Student: A methionine sits exposed on a helix of this DUF3892 domain-containing protein from Pasteurellaceae, with glutamates close by. How does a nanobody fit around it?

The target is: MRTVKQLIREAMMEEEMNKPDIYIYKVKYDDNNAIARLKVKFTKPSLSKEFDLSRDLIVSMLNTGKLSIKTRIYKNGKWIDGDDVSLYGDKFITTDGNGKKTDNLGNLPKF

The starting nanobody is: EVQLVESGGGVVQPGGSLRLSCAASGFNFKNYRMAWYRQAAGIERELIASIFGPNRTKYVDSVKGRFTISRDNSENTMYLQMNSLRAEDTGLYYCARFVSSPSRGDYWGQGTLVTVSS

Folding the sequences together gives this model.
């Protein structure tokens, strides 16, 4: 039977599993509505300054299978974790893991 | 469509070993954290282990040192090596794709039964 301590430990384990290597904060789209550039921060050893990365670099990172990436959303006065980011067809950047042949990071701010 | 299919369950004596497999399809497996849950009769499913990469594994205390989670991204398969099995390890074992919003399994397999009894 699970105790209150066990439930808390499981919740903390799930929270620790959700710490990504990279947060995506903003996106820039090209004239064809594909993602061109992304504003990101690295999480380790601590939250980095903002970097401007190309789409191709993010695609390459995701294709390694070694880096976890999430969006990050400003909501109600604080930053909260958004959705996991993956590739559809090894080339489209998406938070919809069952997605389509298109980039889709939801409603992240544009720059 | 996302599909997760567990296999490898069975009946084993205390102290024995089993290796479970989870075959995944319908999503980019390498980009997702994966997890094993278990459910004993009459209780809720509990998270027991999770993995993103070889050095990115977590275990609950009750299985630490006895169970090893692993994955092969080229085969879209996750594994659970269970050693030194005990009666309390009896239950249905589910693989799950783990997501962050909210933090939980979002897709599940049907489960594979592990029975540890003398």
């Amino acid at each position: 039977m699970r105790t209150v301590k066990q439930l808390i430990r499981e919740a903390m384990m799930e929270e620790e599993m959700n710490k990504p290597d990279i947060y995506i904060y903003k996106v820039k789209y090209d004239d064809n509505n594909a993602i061109a550039r992304l504003k990101v921060k690295f999480t380790k050893p601590s939250l980095s300054k903002e970097f401007d990365l190309s789409r191709d670099l993010i695609v390459s990172m995701l294709n390694t299978g070694k880096l976890s990436i999430k969006t990050r959303i400003y909501k109600n006065g604080k930053w909260i974790d958004g959705d996991d980011v993956s590739l559809y067809g090894d080339k489209f950047i998406t938070t919809d893991g069952n997605g389509k042949k298109t980039d889709n990071l939801g409603n992240l701010p544009k720059f | 469509e996302v599909q997760l299919v567990e296999s490898g369950g069975g009946v084993v004596q205390p102290g024995g070993s089993l290796r479970l497999s989870c075959a995944a399809s319908g999503f980019n497996f390498k980009n997702y954290r994966m997890a094993w849950y278990r459910q004993a009769a009459g209780i809720e499913r509990e998270l027991i282990a999770s993995i993103f990469g070889p050095n990115r594994t977590k275990y609950v205390d009750s299985v630490k040192g006895r169970f090893t989670i692993s994955r092969d991204n080229s085969e879209n398969t996750m594994y659970l090596q269970m050693n030194s099995l005990r009666a309390e390890d009896t239950g249905l074992y589910y693989c799950a794709r783990f997501v962050s919003s909210p933090s939980r399994g979002d897709y599940w397999g049907q489960g594979t039964l592990v029975t540890v009894s003398s």

Tutor: That is target M17, numbering sequentially along each chain. Binder R33, L47, S50 and F98 gather around it, while CDR1 reaches across to target L62, S86 and L87. All structures and binding effects here are inferred by computation, and none is measured. Each step makes swaps in the reference, the best design so far.

Student: What does S100Y do in CDR3?

Tutor: Predicted affinity is far lower. Binder S100 lies against target K70 and hydrogen-bonds to the backbone of G82 and D84. With tyrosine, the model finds no reliable pose, probably because the ring is too large for that spot.

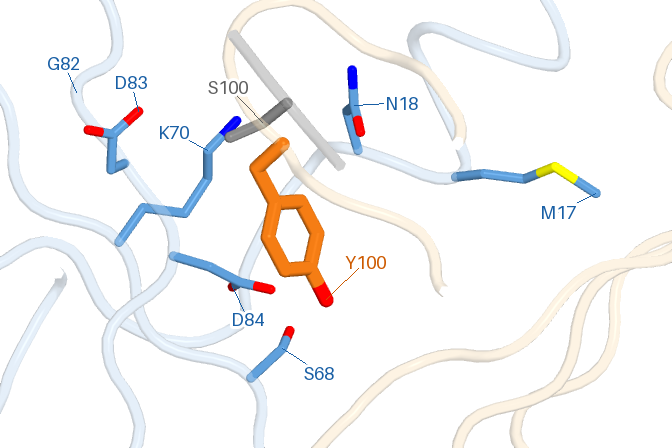
S100Y near target K70, G82 and D84, with the old side chain gray, the new one orange and target residues blue. Dashes in these pictures mark polar contacts in a single prediction; some don't hold up in repeat predictions, and the text doesn't count them.

Student: And K58A in CDR2?

Tutor: Predicted binding is improved, and this becomes the reference. The lysine touches target M13 and forms a salt bridge with E16, whereas alanine rests against M17. A nonpolar group may suit these methionines well enough to outweigh the lost charge pair.

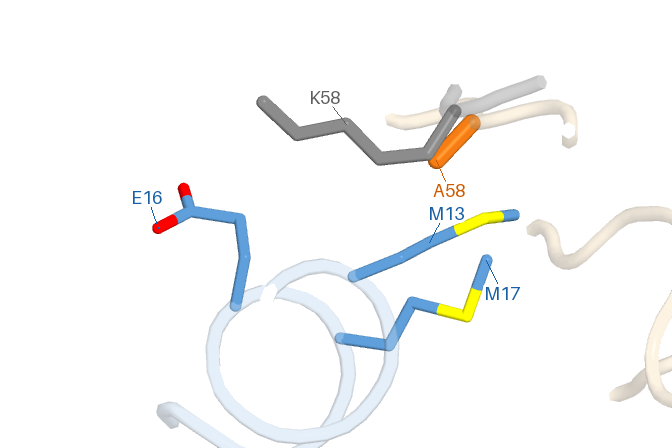
K58A beside target M13, E16 and M17.

Student: How about K30R in CDR1 with Y59F in CDR2?

Tutor: Predicted affinity is lower. Arginine keeps the lysine's packing against target N63 and G65, adding hydrogen bonds to N63 and a salt bridge to D90. Either ring at binder position 59 only grazes target M13. Binder E44 loses its salt bridge to target R2, but the contacts do not clearly explain the decline.

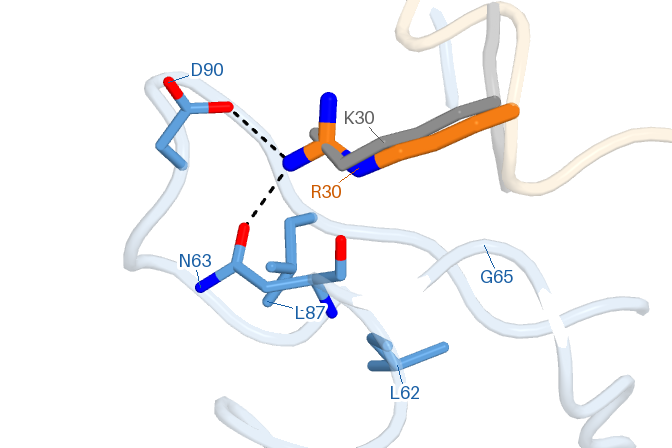
K30R beside target N63, G65 and D90.

Student: What happens with N28S and N31L, both in CDR1?

Tutor: By the model, this variant is far less likely to bind. Both asparagines hydrogen-bond to the backbone of target L87, and N31 also bonds to that of L62 while touching L62 and S86. No dependable pose remains. Leucine's side chain cannot make such bonds, though either swap could be responsible.

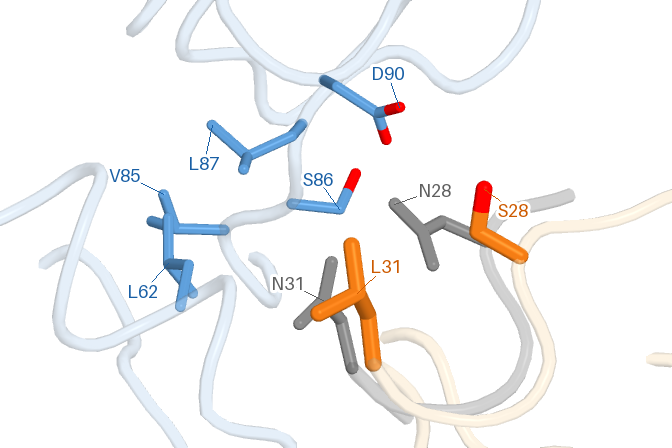
N31L and N28S near target L62, S86, L87 and D90.

Student: And N31W and A58L, with F98S in CDR3?

Tutor: Predicted binding is sharply reduced, with no settled pose. The swaps remove binder N31's backbone-binding amide, enlarge position 58 beside target M17, and take the F98 ring away from target M17 and N18. Their effects cannot be separated.

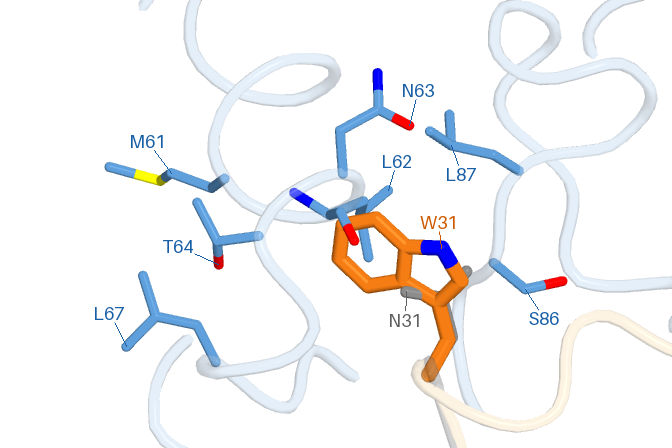
N31W laid onto the reference pose, near target L62, N63, S86 and L87.

Student: What about N31G with F98V?

Tutor: Predicted affinity is much lower, and the binder's placement is uncertain. Glycine has no side chain to reach target L62 and L87, and valine offers M17 and N18 less surface than phenylalanine. Either loss may matter.

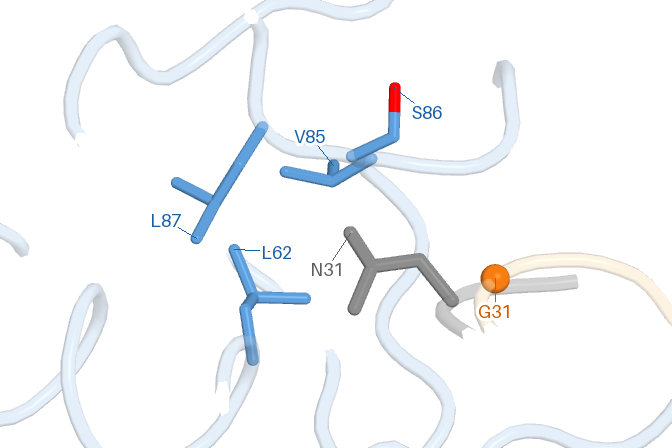
N31G near target L62, S86 and L87.

Student: What does F52L do in CDR2?

Tutor: It leaves the design far less likely to bind, by the model. Binder F52 lies along target G65, K66, L67 and S68, while leucine yields no trustworthy pose. This stretch seems to need a broad, flat ring, beyond simple hydrophobicity.

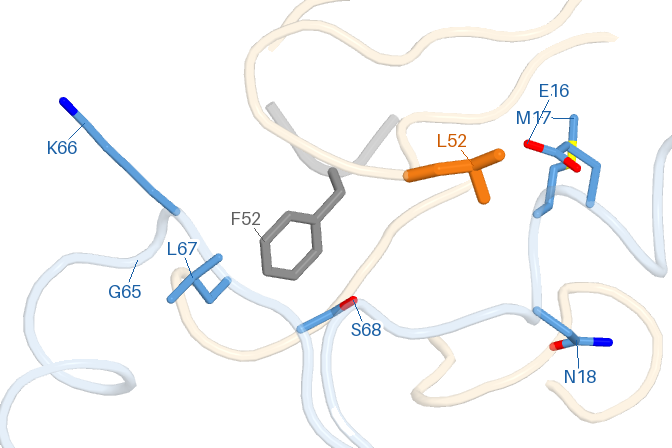
F52L laid onto the reference pose, along target G65 to S68.

Student: And N31M alone?

Tutor: Predicted binding is greatly reduced, and no clear complex emerges. This isolates binder position 31. Methionine could still offer packing, so the likely loss is asparagine's hydrogen bonding to the backbone of target L62 and L87.

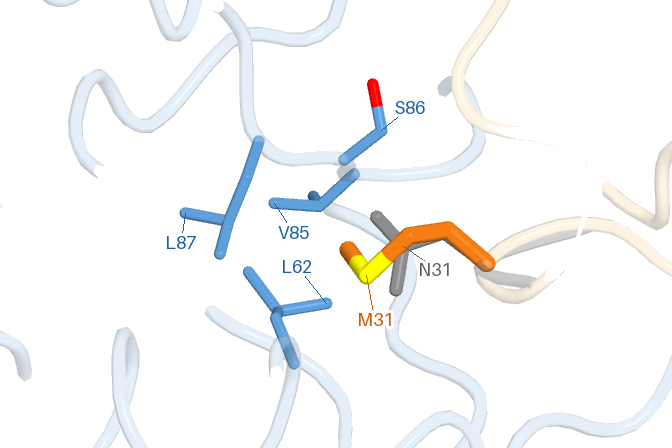
N31M laid onto the reference pose, near target L62, S86 and L87.

Student: How does K30N fare?

Tutor: Predicted affinity is far lower. Binder K30 rests against target N63 and G65, and the asparagine variant cannot be placed reliably. A shorter, neutral side chain may reach that surface poorly.

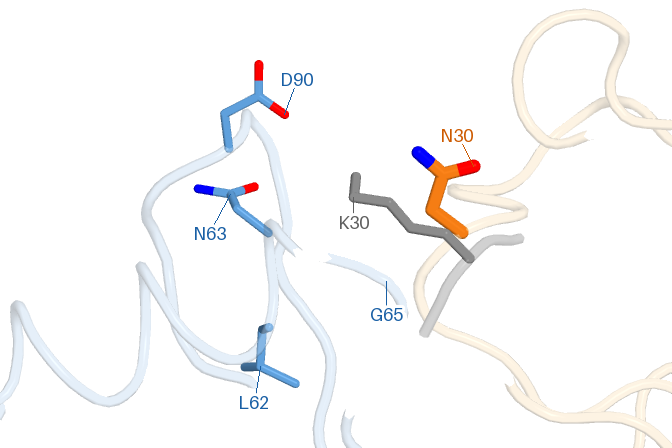
K30N near target N63, G65 and D90.

Student: What about Y59L, with R97I in CDR3?

Tutor: The model makes this pair much less likely to bind and gives it no firm pose. Binder Y59 only brushes target M13, and R97 has no steady partner on the target, so contacts do not explain it.

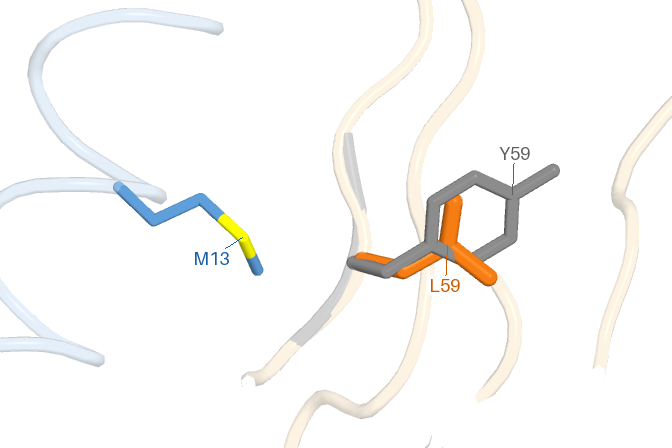
Y59L beside target M13.

Student: Suppose K30N comes with F98R and, in CDR2, T57I?

Tutor: Predicted binding is essentially unchanged, so the reference stays. Binder N30 gives up the lysine's packing and just skims target G65, while position 57 makes no lasting contact either way. R98 trades packing on target M17 and N18 for a salt bridge with E14, which binder R33 also engages. Since K30N alone is so costly, the other swaps apparently compensate.

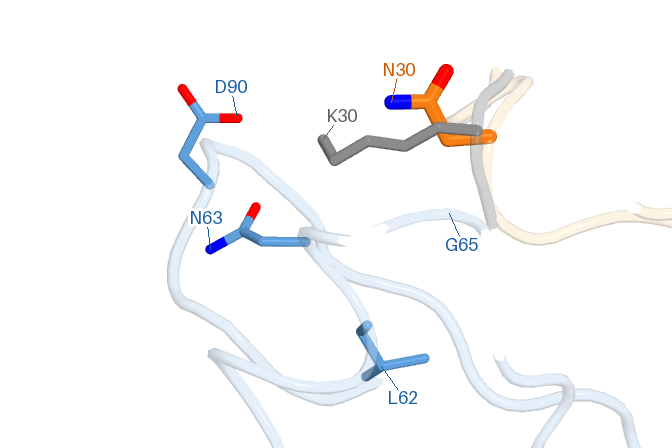
K30N with target L62, N63, G65 and D90.

Student: And K30S with F98R?

Tutor: Predicted affinity is much lower, without a convincing pose. The swaps remove the lysine lying against target N63 and G65 and the ring on M17 and N18. Arginine at binder position 98 apparently does not offset every change at 30.

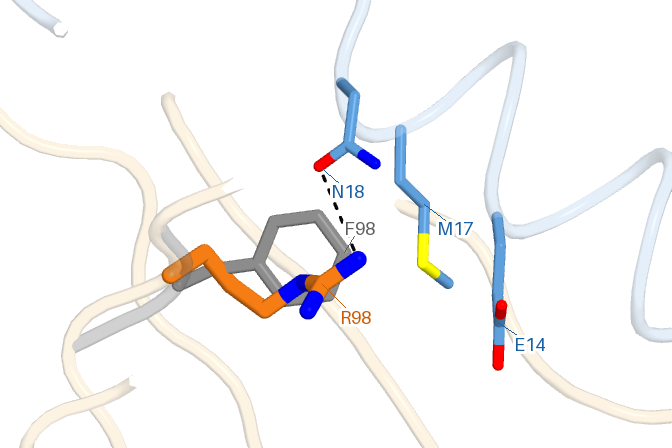
F98R near target E14, M17 and N18.

Student: What comes of F52N?

Tutor: Predicted binding is severely reduced, and the pose is unresolved. Like leucine, the small polar asparagine probably cannot replace the ring's cover over target G65 to S68.

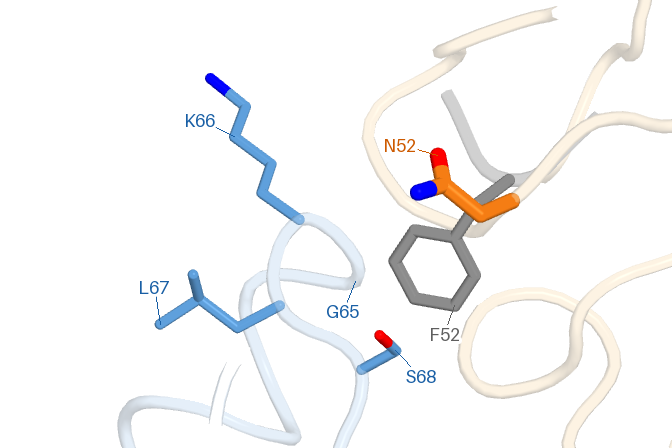
F52N laid onto the reference pose, beside target G65, K66, L67 and S68.

Student: What about N55S in CDR2 with F98R?

Tutor: Predicted binding is greatly improved, and both swaps join K58A in the reference. Neither residue at binder position 55 steadily touches the target. R98 replaces packing on target M17 and N18 with a salt bridge to E14, which also gains a salt bridge from binder R33 and a hydrogen bond from Y37. Pairing that acid while keeping binder K30 plausibly explains the gain, though N55S may contribute.

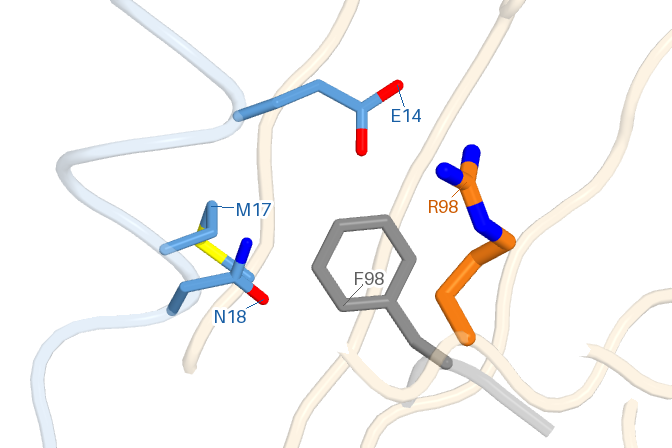
F98R beside target E14, M17 and N18.

Student: How do S50P in CDR2 and R98Y fare?

Tutor: Predicted affinity is lower. Proline packs against target M13 and M17, where serine hardly reaches M17. Tyrosine touches target E14 but cannot form arginine's salt bridge, and binder R33 and Y37 lose their bonds to E14 too. That may outweigh the added packing, although proline could also strain the backbone.

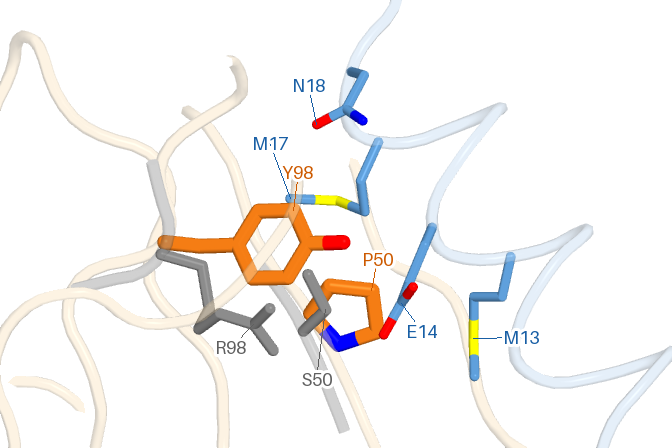
R98Y and S50P near target M13, E14 and M17.

Student: And F52T, with Y107D in CDR3?

Tutor: This design is far less likely to bind, by the model. Threonine touches target M17 instead of K66, L67 and S68, and binder position 107 has no steady contact before or after. The other swaps at 52 point to the missing ring.

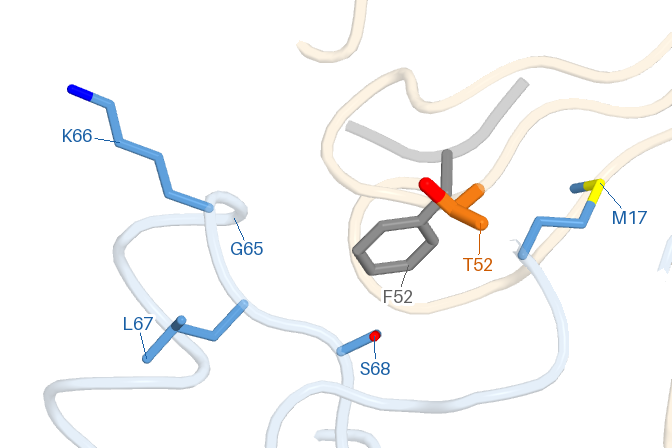
F52T near target M17, K66, L67 and S68.

Student: What about A58I, with S100G and S103R in CDR3?

Tutor: Predicted affinity is higher, and all three enter the reference. Isoleucine extends alanine's packing on target M13 and M17 to E16. Binder S100 hydrogen-bonds to target N18 and K70, whereas glycine uses its backbone to bond K70 and D84. Binder R103 exchanges serine's bond to target D83 for a salt bridge with D84 and hydrogen bonds to M17, N18 and S68, despite the like charge of nearby K70. No single swap can take the credit.

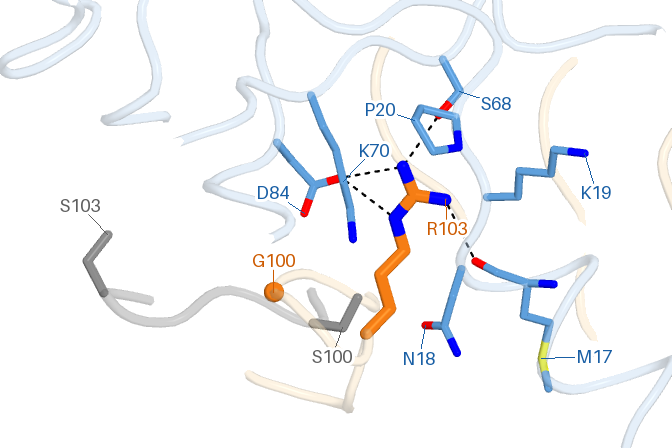
S103R and S100G near target N18, S68, K70 and D84, with the old binder laid onto the new pose.

Student: How does K30S with G100S do?

Tutor: Predicted binding is heavily reduced, with no reliable placement. In the reference, binder K30 touches target N63 and G65 and pairs with D90, while binder G100 bonds to target K70 and D84. Both patches may be disturbed.

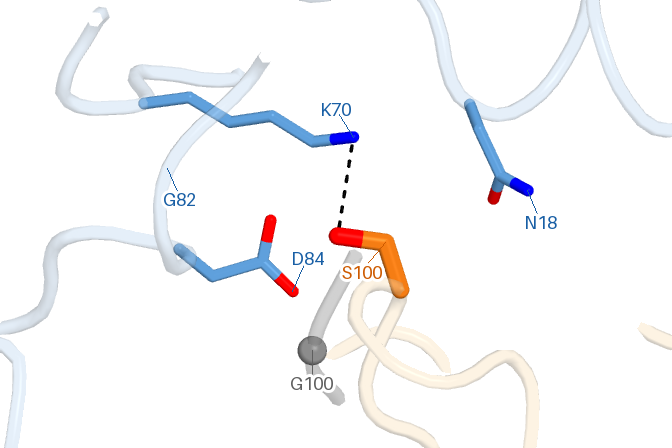
G100S near target N18, K70, G82 and D84.

Student: And G100S alone?

Tutor: Predicted affinity is lower. The pose shifts, and glycine's backbone bonds give way to faint contact with target K70 and G82 to D84. Glycine probably lets this loop sit closer. The larger drop in the preceding step suggests that K30S adds its own harm.

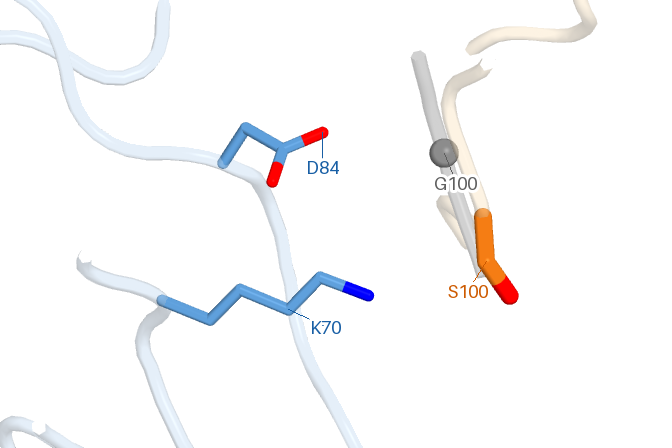
G100S beside target K70 and D84.

Student: Which design ranks best overall?

Tutor: The one carrying N55S, K58I, F98R, S100G and S103R, with a confidently modelled interface and far higher predicted affinity than the start: EVQLVESGGGVVQPGGSLRLSCAASGFNFKNYRMAWYRQAAGIERELIASIFGPSRTIYVDSVKGRFTISRDNSENTMYLQMNSLRAEDTGLYYCARRVGSPRRGDYWGQGTLVTVSS

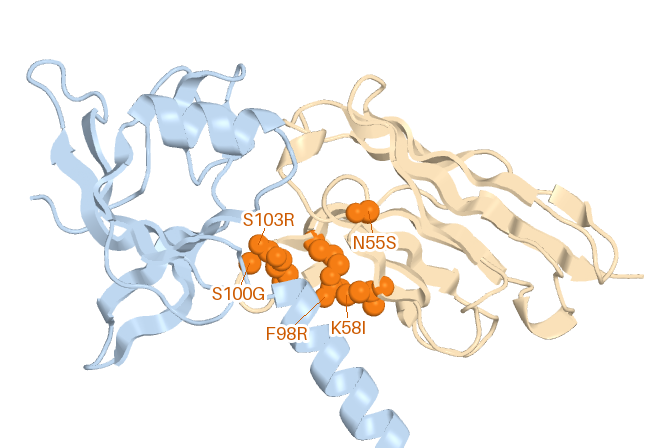
The whole complex, target pale blue and binder pale orange, with side chains that differ from the start as orange spheres.

Student: So what does this target want from a binder?

Tutor: The predictions favor asparagine at binder position 31 for the backbone of target L62 and L87, lysine at 30 beside target N63, G65 and D90, and phenylalanine at 52 along target K66 to S68. They also favor alanine or isoleucine at 58 against the helix methionines, and glycine at 100 beside target K70 and D84. Arginines at 98 and 103 appear to suit the acidic surroundings, though neither is tested alone and R98's bridge to target E14 is not evident in the best design. The predictions disfavor losing the amide at 31 or the ring at 52, shortening the side chain at 30, and adding bulk at 100.